Side-chain swaps in a minibinder against a secreted protein

The target is a secreted protein, or one domain of it: METPVGPVPLPETAHPRTTEPERALIGNAHREHPLESAMPRPLLFLDVDGPLNPFRAEHADLPDSYVAHPMRPTGWEPPARPLRVRLNPHHGEALLALPYDLVWATTWEEDANTMIGPLLGLPELPVVAFPHVDRFAPGLFFKTRRLVEYAAGRPFAWVDDGITARDITWVRRNHLSDALLHPVDPAIGLWEKDFELLADWPEDMGLVD

The starting binder, our first reference: MSEEAEERAEKLLEKLMKIVKEAEEKGEKPGDEEQEIAQELYIFYKKGLKLPGLEEALKRFKALL

Structure prediction before any mutation:
């Protein structure tokens, strides 16, 4: 039995910037052609508790823009009182203005799309699943390895109150592209300076055109 | 999770366990301050914090309500 053998077609001359047939197969059979597809924006992995809901803040310390919302995320049921979730409705517009593809990286999971995003004016976002939250490397935050896996070599920023220096070091050594790990104080949440950093980083690193 | 965050959660868990034990013994429901302690601990739990007894304490607290 002979197996048919044919050469892999080379890119047509109508694509002068792409010479490798493998680029057309990445994710489908060829490597992607950088010049024929828009370069993907970096990801922004977004936590809820801490960055958006500064759950450790005293009520008097939050700016007047924050609004308290009683909520019952999955797993917080009657007769317990609803969680008091405090959100800044201006955060959604600020996040959407950033040069990122936004992704929920939160144990709220899909509740972030049904309960948090609408109050911020965010559209439905992709949600990272954390199927093995019980496994930690010593000193490494449980999200860290999964987020690098999810990014799959794509540049990313990540805002979270659980990030430590060990996570930053680990990502630097194990991620194939640039990453910005930005720890957030859960008593403060995201402020103007944080949005300035997030806005500048992709351009400073040459990650957007 | 930061060492500071873990230390805070440990202190809150000690407080919650004391509240739960006293309320169980006296047949009393926890008040507003105690419910705020439980809410902060629940957020730590959702964020993946592993403390011995945390899940049980939250379960016992909910049973008092």
């Amino acid at each position: 039995m002979e197996t048919p053998v044919g050469p892999v077609p080379l890119p047509e001359t109508a694509h002068p910037r792409t010479t490798e047939p493998e680029r057309a197969l990445i994710g489908n059979a060829h490597r992607e052609h950088p010049l024929e597809s828009a370069m993907p924006r970096p990801l922004l992995f977004l936590d809820v508790d801490g960055p958006l809901n500064p759950f450790r803040a005293e009520h008097a310390d939050l700016p007047d823009s924050y609004v308290a919302h009683p909520m019952r995320p999955t797993g917080w049921e009657p007769p317990a009182r609803p969680l008091r979730v405090r959100l800044n409705p201006h955060h959604g517009e600020a996040l959407l203005a950033l040069p990122y593809d936004l992704v929920w990286a939160t144990t709220w999971e899909e509740d972030a799309n049904t309960m948090i995003g609408p109050l911020l004016g965010l559209p439905e976002l992709p949600v990272v699943a954390f199927p093995h939250v019980d496994r930690f490397a010593p000193g490494l935050f449980f999200k860290t390895r999964r987020l690098v896996e999810y990014a799959a070599g794509r540049p990313f920023a990540w805002v979270d109150d659980g990030i430590t220096a060990r996570d930053i070091t680990w990502v630097r050594r194990n991620h194939l592209s640039d990453a910005l790990l930005h720890p957030v104080d859960p008593a403060i949440g995201l402020w103007e300076k944080d949005f300035e950093l997030l806005a500048d980083w992709p351009e400073d690193m040459g990650l957007v055109d | 999770m930061s060492e500071e965050a873990e230390e805070r959660a440990e202190k809150l868990l000690e407080k919650l366990m004391k509240i739960v034990k006293e309320a169980e013994e006296k047949g009393e429901k926890p008040g507003d301050e105690e419910q705020e302690i439980a809410q902060e601990l629940y957020i730590f739990y959702k964020k993946g914090l592993k403390l011995p007894g945390l899940e049980e304490a939250l379960k016992r607290f909910k049973a008092l309500l």

All structures and binding effects described here are computed predictions, not measurements.

1. What happens with aspartate in place of the binder's Glu36? Prediction: binding is essentially unchanged, and the reference stays. Glu36 has no steady partner, whereas aspartate forms a salt bridge with target Arg81. Binder Gln39 loses contact with target Trp76 and Pro82, which may cancel the gain.

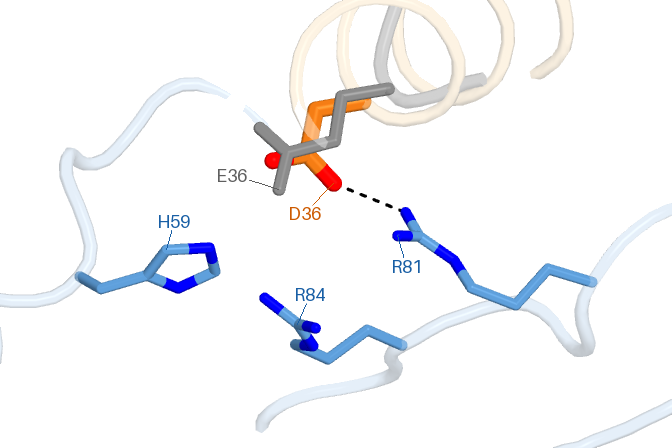
Aspartate (orange) in place of binder Glu36 (gray), with target His59, Arg81 and Arg84 (blue). These views use one predicted model apiece and draw its polar contacts as dashes; the text goes by what most predictions agree on, which may be fewer bonds.

2. What about phenylalanine in place of Gln35? Prediction: the modelled interaction gets stronger, and this mutant becomes the reference. Glutamine rests against target Arg81, while phenylalanine also reaches target Trp76. An aromatic ring plausibly suits the flat faces of both arginine and tryptophan.

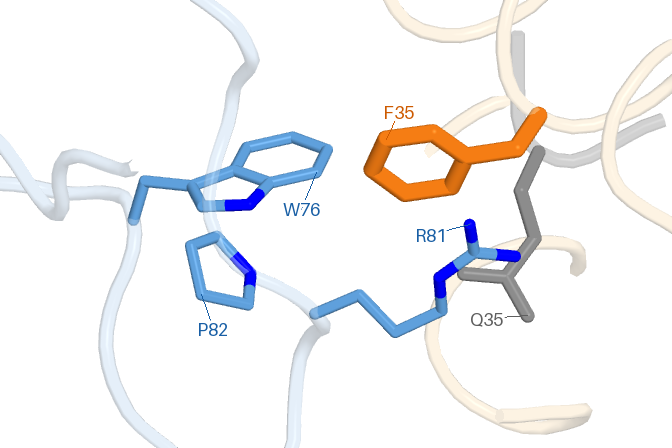
Phenylalanine in place of Gln35, with target Trp76, Arg81 and Pro82.

3. How does the binder fare with tyrosine in place of Glu6 and tryptophan in place of Tyr42? Prediction: computed affinity increases, and both swaps are kept. Tryptophan retains the old ring's contacts with target Trp76 and Leu83 and extends to Pro73 and Gly75. Neither residue at binder position 6 steadily touches the target, so the broader ring is a tempting explanation, but neither swap is tested alone.

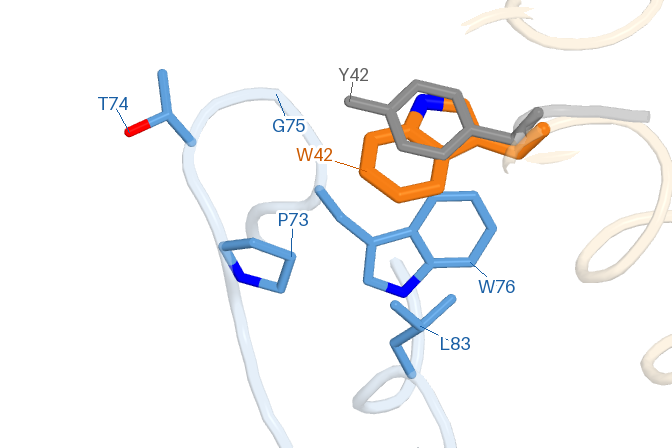
Tryptophan in place of Tyr42, with target Pro73, Gly75, Trp76 and Leu83.

4. What follows from serine in place of Phe35 and leucine in place of Trp42? Prediction: the pair is expected to destabilize the complex severely, so the reference stands. Serine keeps target Arg81 but loses Trp76, and leucine touches only Trp76. Smaller side chains probably cover this surface too thinly, though their effects cannot be separated.

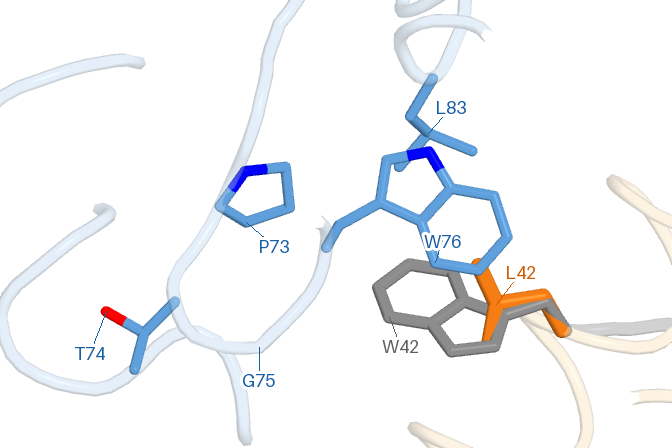
Leucine in place of Trp42, with target Pro73, Gly75, Trp76 and Leu83.

5. And lysine in place of Phe35, with asparagine in place of Lys50? Prediction: modelled affinity decreases sharply, and neither swap is kept. Lys35 loses the ring's contact with target Trp76 and brings positive charge beside target Arg81. Asn50 trades a salt bridge to target Asp134 for contact with Arg135 and Phe136. Repulsion and the lost bridge could both contribute.

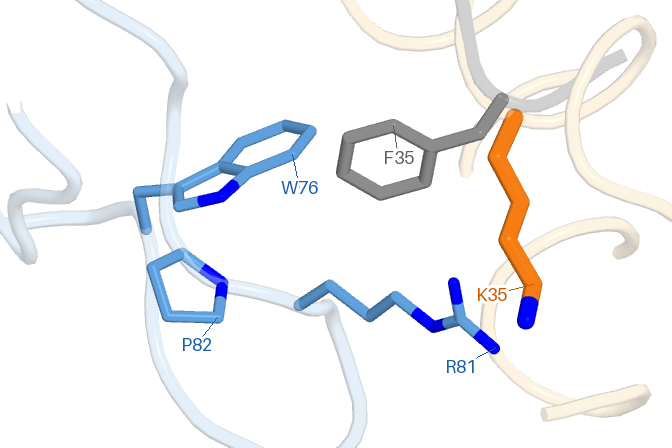
Lysine in place of Phe35, with target Trp76, Arg81 and Pro82.

6. What does glutamate in place of Asp32 do? Prediction: the computed effect is neutral, and Asp32 stays. The longer acid preserves the salt bridge to target Arg81 and adds one to Arg84. Charge pairs compete with water, which may explain why the addition buys so little.

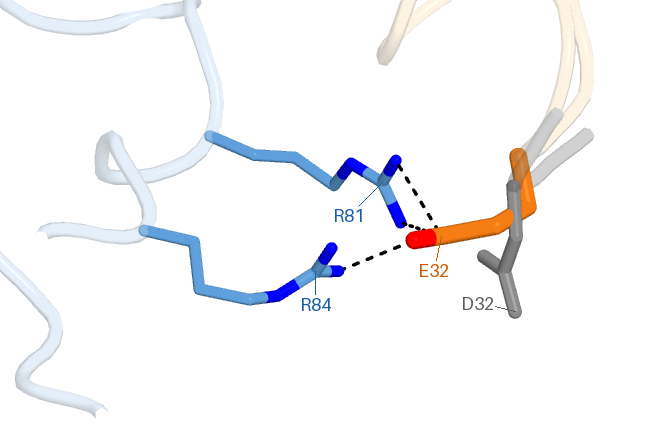
Glutamate in place of Asp32, with target Arg81 and Arg84.

7. How does aspartate in place of Lys47 affect the complex? Prediction: the modelled effect is negative, so lysine remains. Binder Lys47 forms salt bridges with target Asp47 and Asp161 and a hydrogen bond to the backbone of target Asp49. Aspartate exchanges these for a hydrogen bond to target Thr107. This acidic pocket apparently prefers a long, positive side chain.

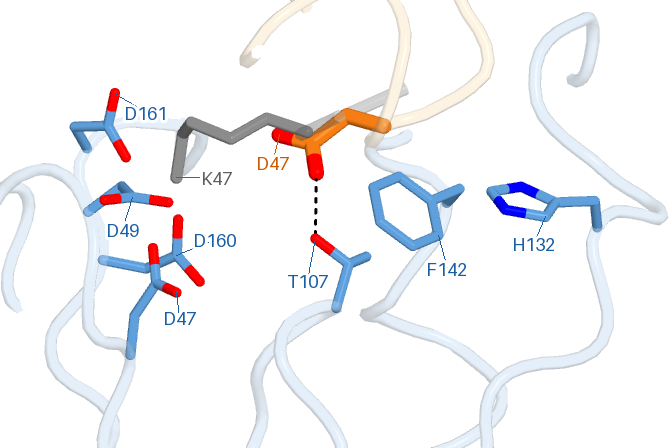
Aspartate in place of binder Lys47, with target Asp47, Asp49, Thr107 and Asp161.

8. What would you expect from leucine in place of Glu34? Prediction: the swap stabilizes the modelled complex and joins the reference. Neither residue has a steady target contact. Nearby, binder Phe35 shifts from target Trp76 to Ala80, binder Gln39 meets Trp76, and binder Trp42 hydrogen-bonds to the backbone of target Gly75. The benefit may be indirect, through how this helix sits.

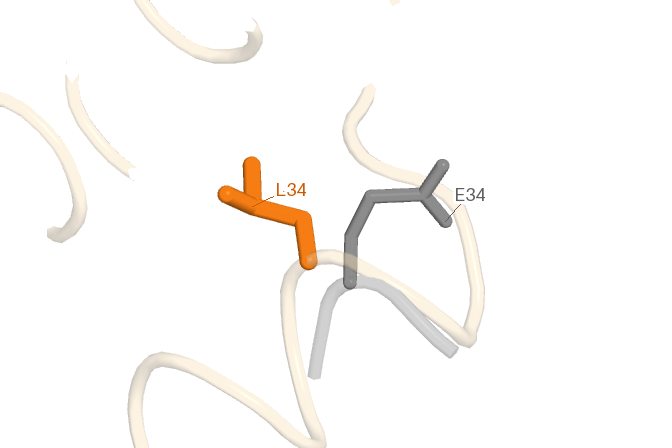
Leucine in place of Glu34, with no target residue near enough to show.

9. What about tryptophan in place of Ile43? Prediction: the modelled interaction gets much weaker, and isoleucine stays. Both touch target Asp49 and Phe55, and tryptophan adds Leu83, Val85 and Trp108. However, binder Phe35, Gln39 and Trp42 lose the contacts they have just gained. The bulky ring may displace its neighbors despite touching more of the target itself.

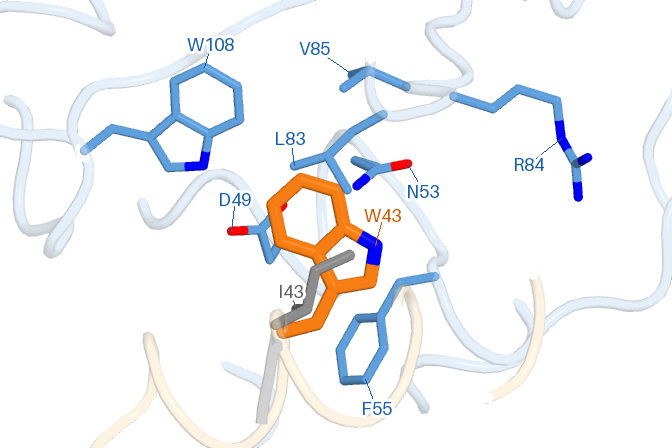
Tryptophan in place of Ile43, with target Asp49, Phe55, Leu83, Val85 and Trp108.

10. What comes of serine in place of Lys46 and leucine in place of Lys47? Prediction: the pair is expected to diminish binding greatly and is dropped. In the reference, Lys46 hydrogen-bonds with target Thr107 and leans on Trp108, while Lys47 serves the acidic pocket. Losing these interactions is a plausible cause, but the mutant cannot be placed reliably on the target, so its contacts are unknown.

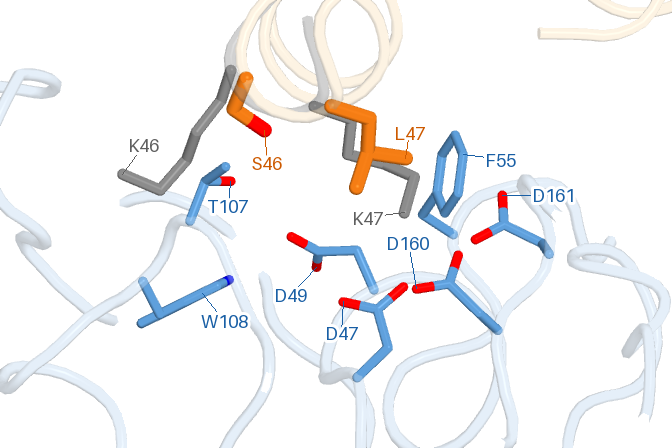
Serine and leucine in place of Lys46 and Lys47, overlaid on the reference pose, with target Asp47, Asp49, Thr107, Trp108 and Asp161.

11. How does glycine in place of Leu49 fare? Prediction: computed affinity holds level, and the reference is unchanged. Neither residue in this binder loop steadily engages the target. Binder Phe44 loses contact with target Phe55 and Arg56, apparently at little cost.

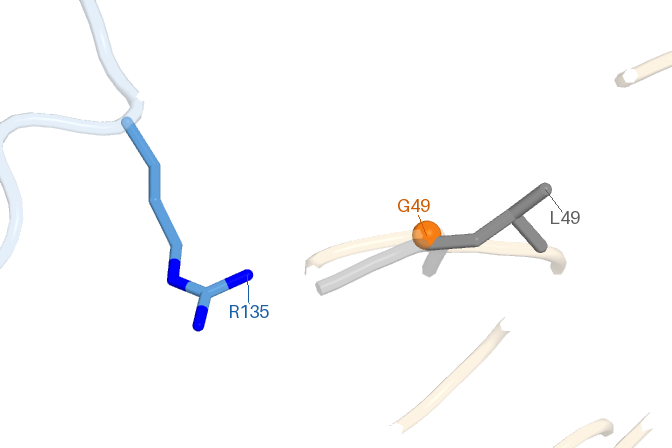
Glycine in place of Leu49, with target Arg135.

12. What happens with lysine in place of Phe35 and arginine in place of Lys46? Prediction: the computed effect is strongly negative, and both are discarded. Lys35 gives up packing against target Ala80 and Arg81 and again sets like charges together. Arg46 reaches target Pro73 but loses lysine's hydrogen bond to the backbone of target Thr107. Both Lys35 mutants fare poorly, suggesting repulsion, though neither isolates it.

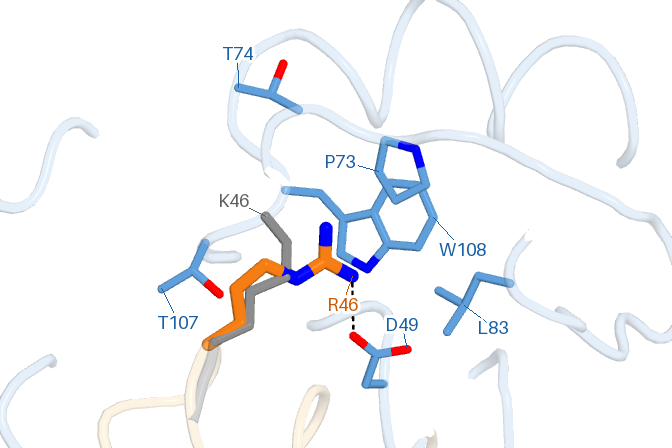
Arginine in place of Lys46, with target Pro73, Thr107 and Trp108.

13. And valine in place of Glu28? Prediction: modelled binding stays about the same, so glutamate remains. This loop position has no lasting target contact with either side chain, which fits its indifference to the lost charge.

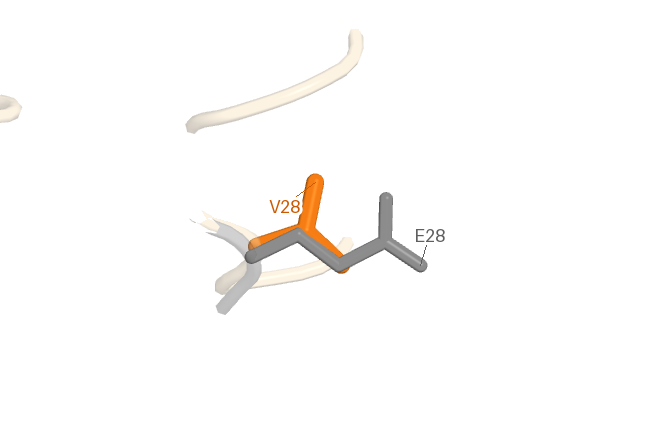
Valine in place of Glu28, with no target residue near enough to show.

14. What do glutamine in place of Tyr6 and isoleucine in place of Lys46 bring? Prediction: computed affinity decreases steeply, and the reference holds. Binder position 6 still has no steady partner. Isoleucine keeps the hydrogen bond from its own backbone to target Thr107, but loses lysine's side-chain bond and its packing against Thr107 and Trp108. A short, nonpolar branch probably cannot do lysine's job, though losing Tyr6 may also matter.

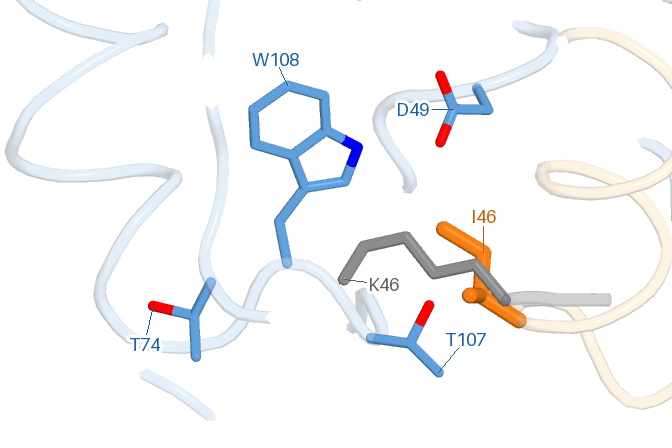
Isoleucine in place of Lys46, with target Thr107 and Trp108.

15. What would you expect from tryptophan in place of Phe35? Prediction: the modelled complex is about as stable, and phenylalanine stays. Tryptophan keeps target Ala80 and Arg81 and adds Trp76. Either aromatic ring seems sufficient here.

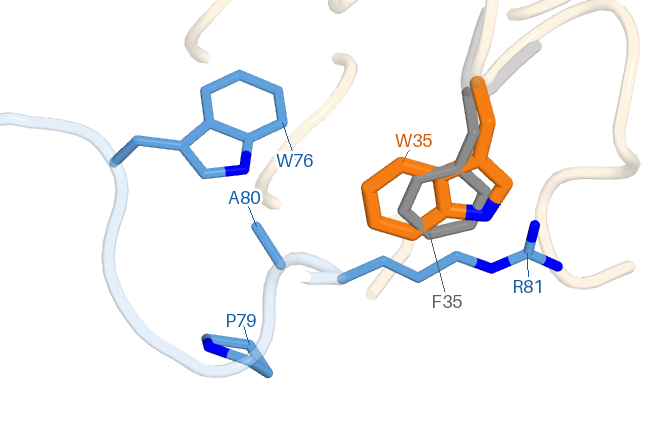
Tryptophan in place of Phe35, with target Trp76, Ala80 and Arg81.

16. What does glutamate in place of Gln39 do? Prediction: computed binding hardly moves, and glutamine is retained. Both lie against target Trp76 and Leu83. Glutamate replaces a hydrogen bond to the backbone of target Arg84 with a salt bridge to Arg81, seemingly an even trade.

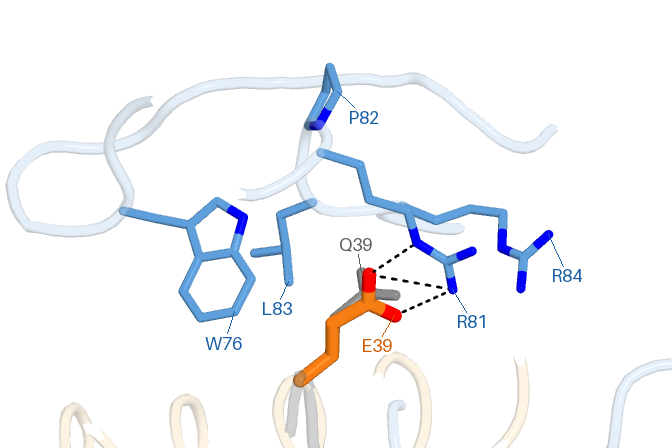
Glutamate in place of Gln39, with target Trp76, Arg81, Leu83 and Arg84.

17. What follows from alanine in place of Leu16 and glycine in place of Leu49? Prediction: the pair is expected to boost binding, and this mutant becomes the reference. Neither position steadily touches the target, before or after. Elsewhere, binder Phe35 moves from target Ala80 to Pro82, binder Glu40 settles against target Arg56, and binder Lys47 reaches target Phe141. Glycine alone is neutral, which points to an indirect effect of Ala16 or of the combination.

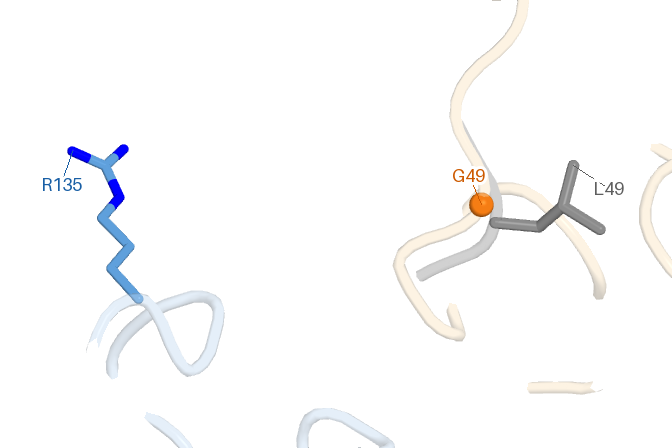
Glycine in place of Leu49, with target Arg135.

18. How about serine in place of Asp32 and aspartate in place of Glu40? Prediction: the modelled interaction gets weaker, and neither swap is kept. Serine loses the salt bridge to target Arg81. Asp40 still touches target Phe55 but no longer pairs with Arg56, presumably because it is too short. Either loss could be responsible.

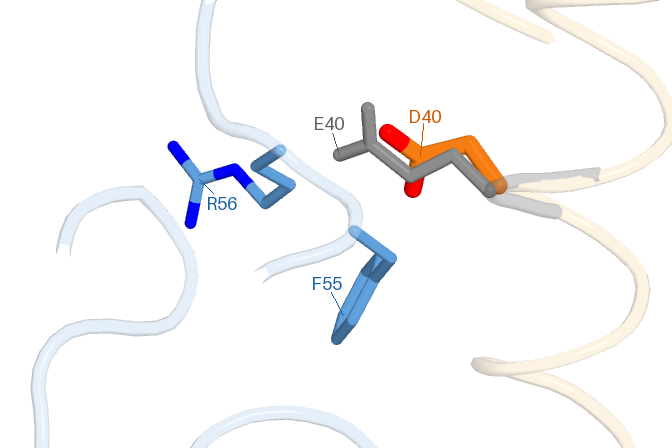
Aspartate in place of Glu40, with target Phe55 and Arg56.

The best design overall is mutant 17, predicted to bind far better than the start. It carries Tyr6, Ala16, Leu34, Phe35, Trp42 and Gly49: MSEEAYERAEKLLEKAMKIVKEAEEKGEKPGDELFEIAQELWIFYKKGGKLPGLEEALKRFKALL

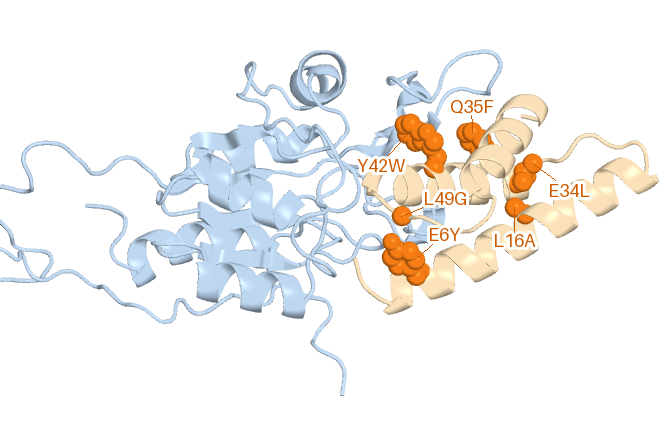
The final complex, with the target pale blue, the binder pale orange and side chains that differ from the start as orange spheres.

So what does this target want from a binder? The predictions favor an interface carried mainly by the binder's second helix. They favor an aromatic ring at position 35, against target Arg81, and probably a broad one at 42, across target Pro73, Gly75, Trp76 and Leu83. Between them, binder position 39 accepts glutamine or glutamate.

The favored charges complement the target's. An acid at binder position 32 and glutamate at 40 meet target Arg81 and Arg56, while binder Lys47 pairs with target Asp47 and Asp161. Lysine also appears suited to binder position 46, beside target Thr107. Away from direct contact, the predictions favor binder Leu34, and Ala16 together with Gly49.

They disfavor tryptophan's bulk at binder position 43, where isoleucine fits, and an acid at 47. With less certainty, because the swaps come in pairs, they also argue against positive charge at 35, smaller side chains at 35 and 42, replacing Lys46, and breaking the salt bridges at 32 and 40.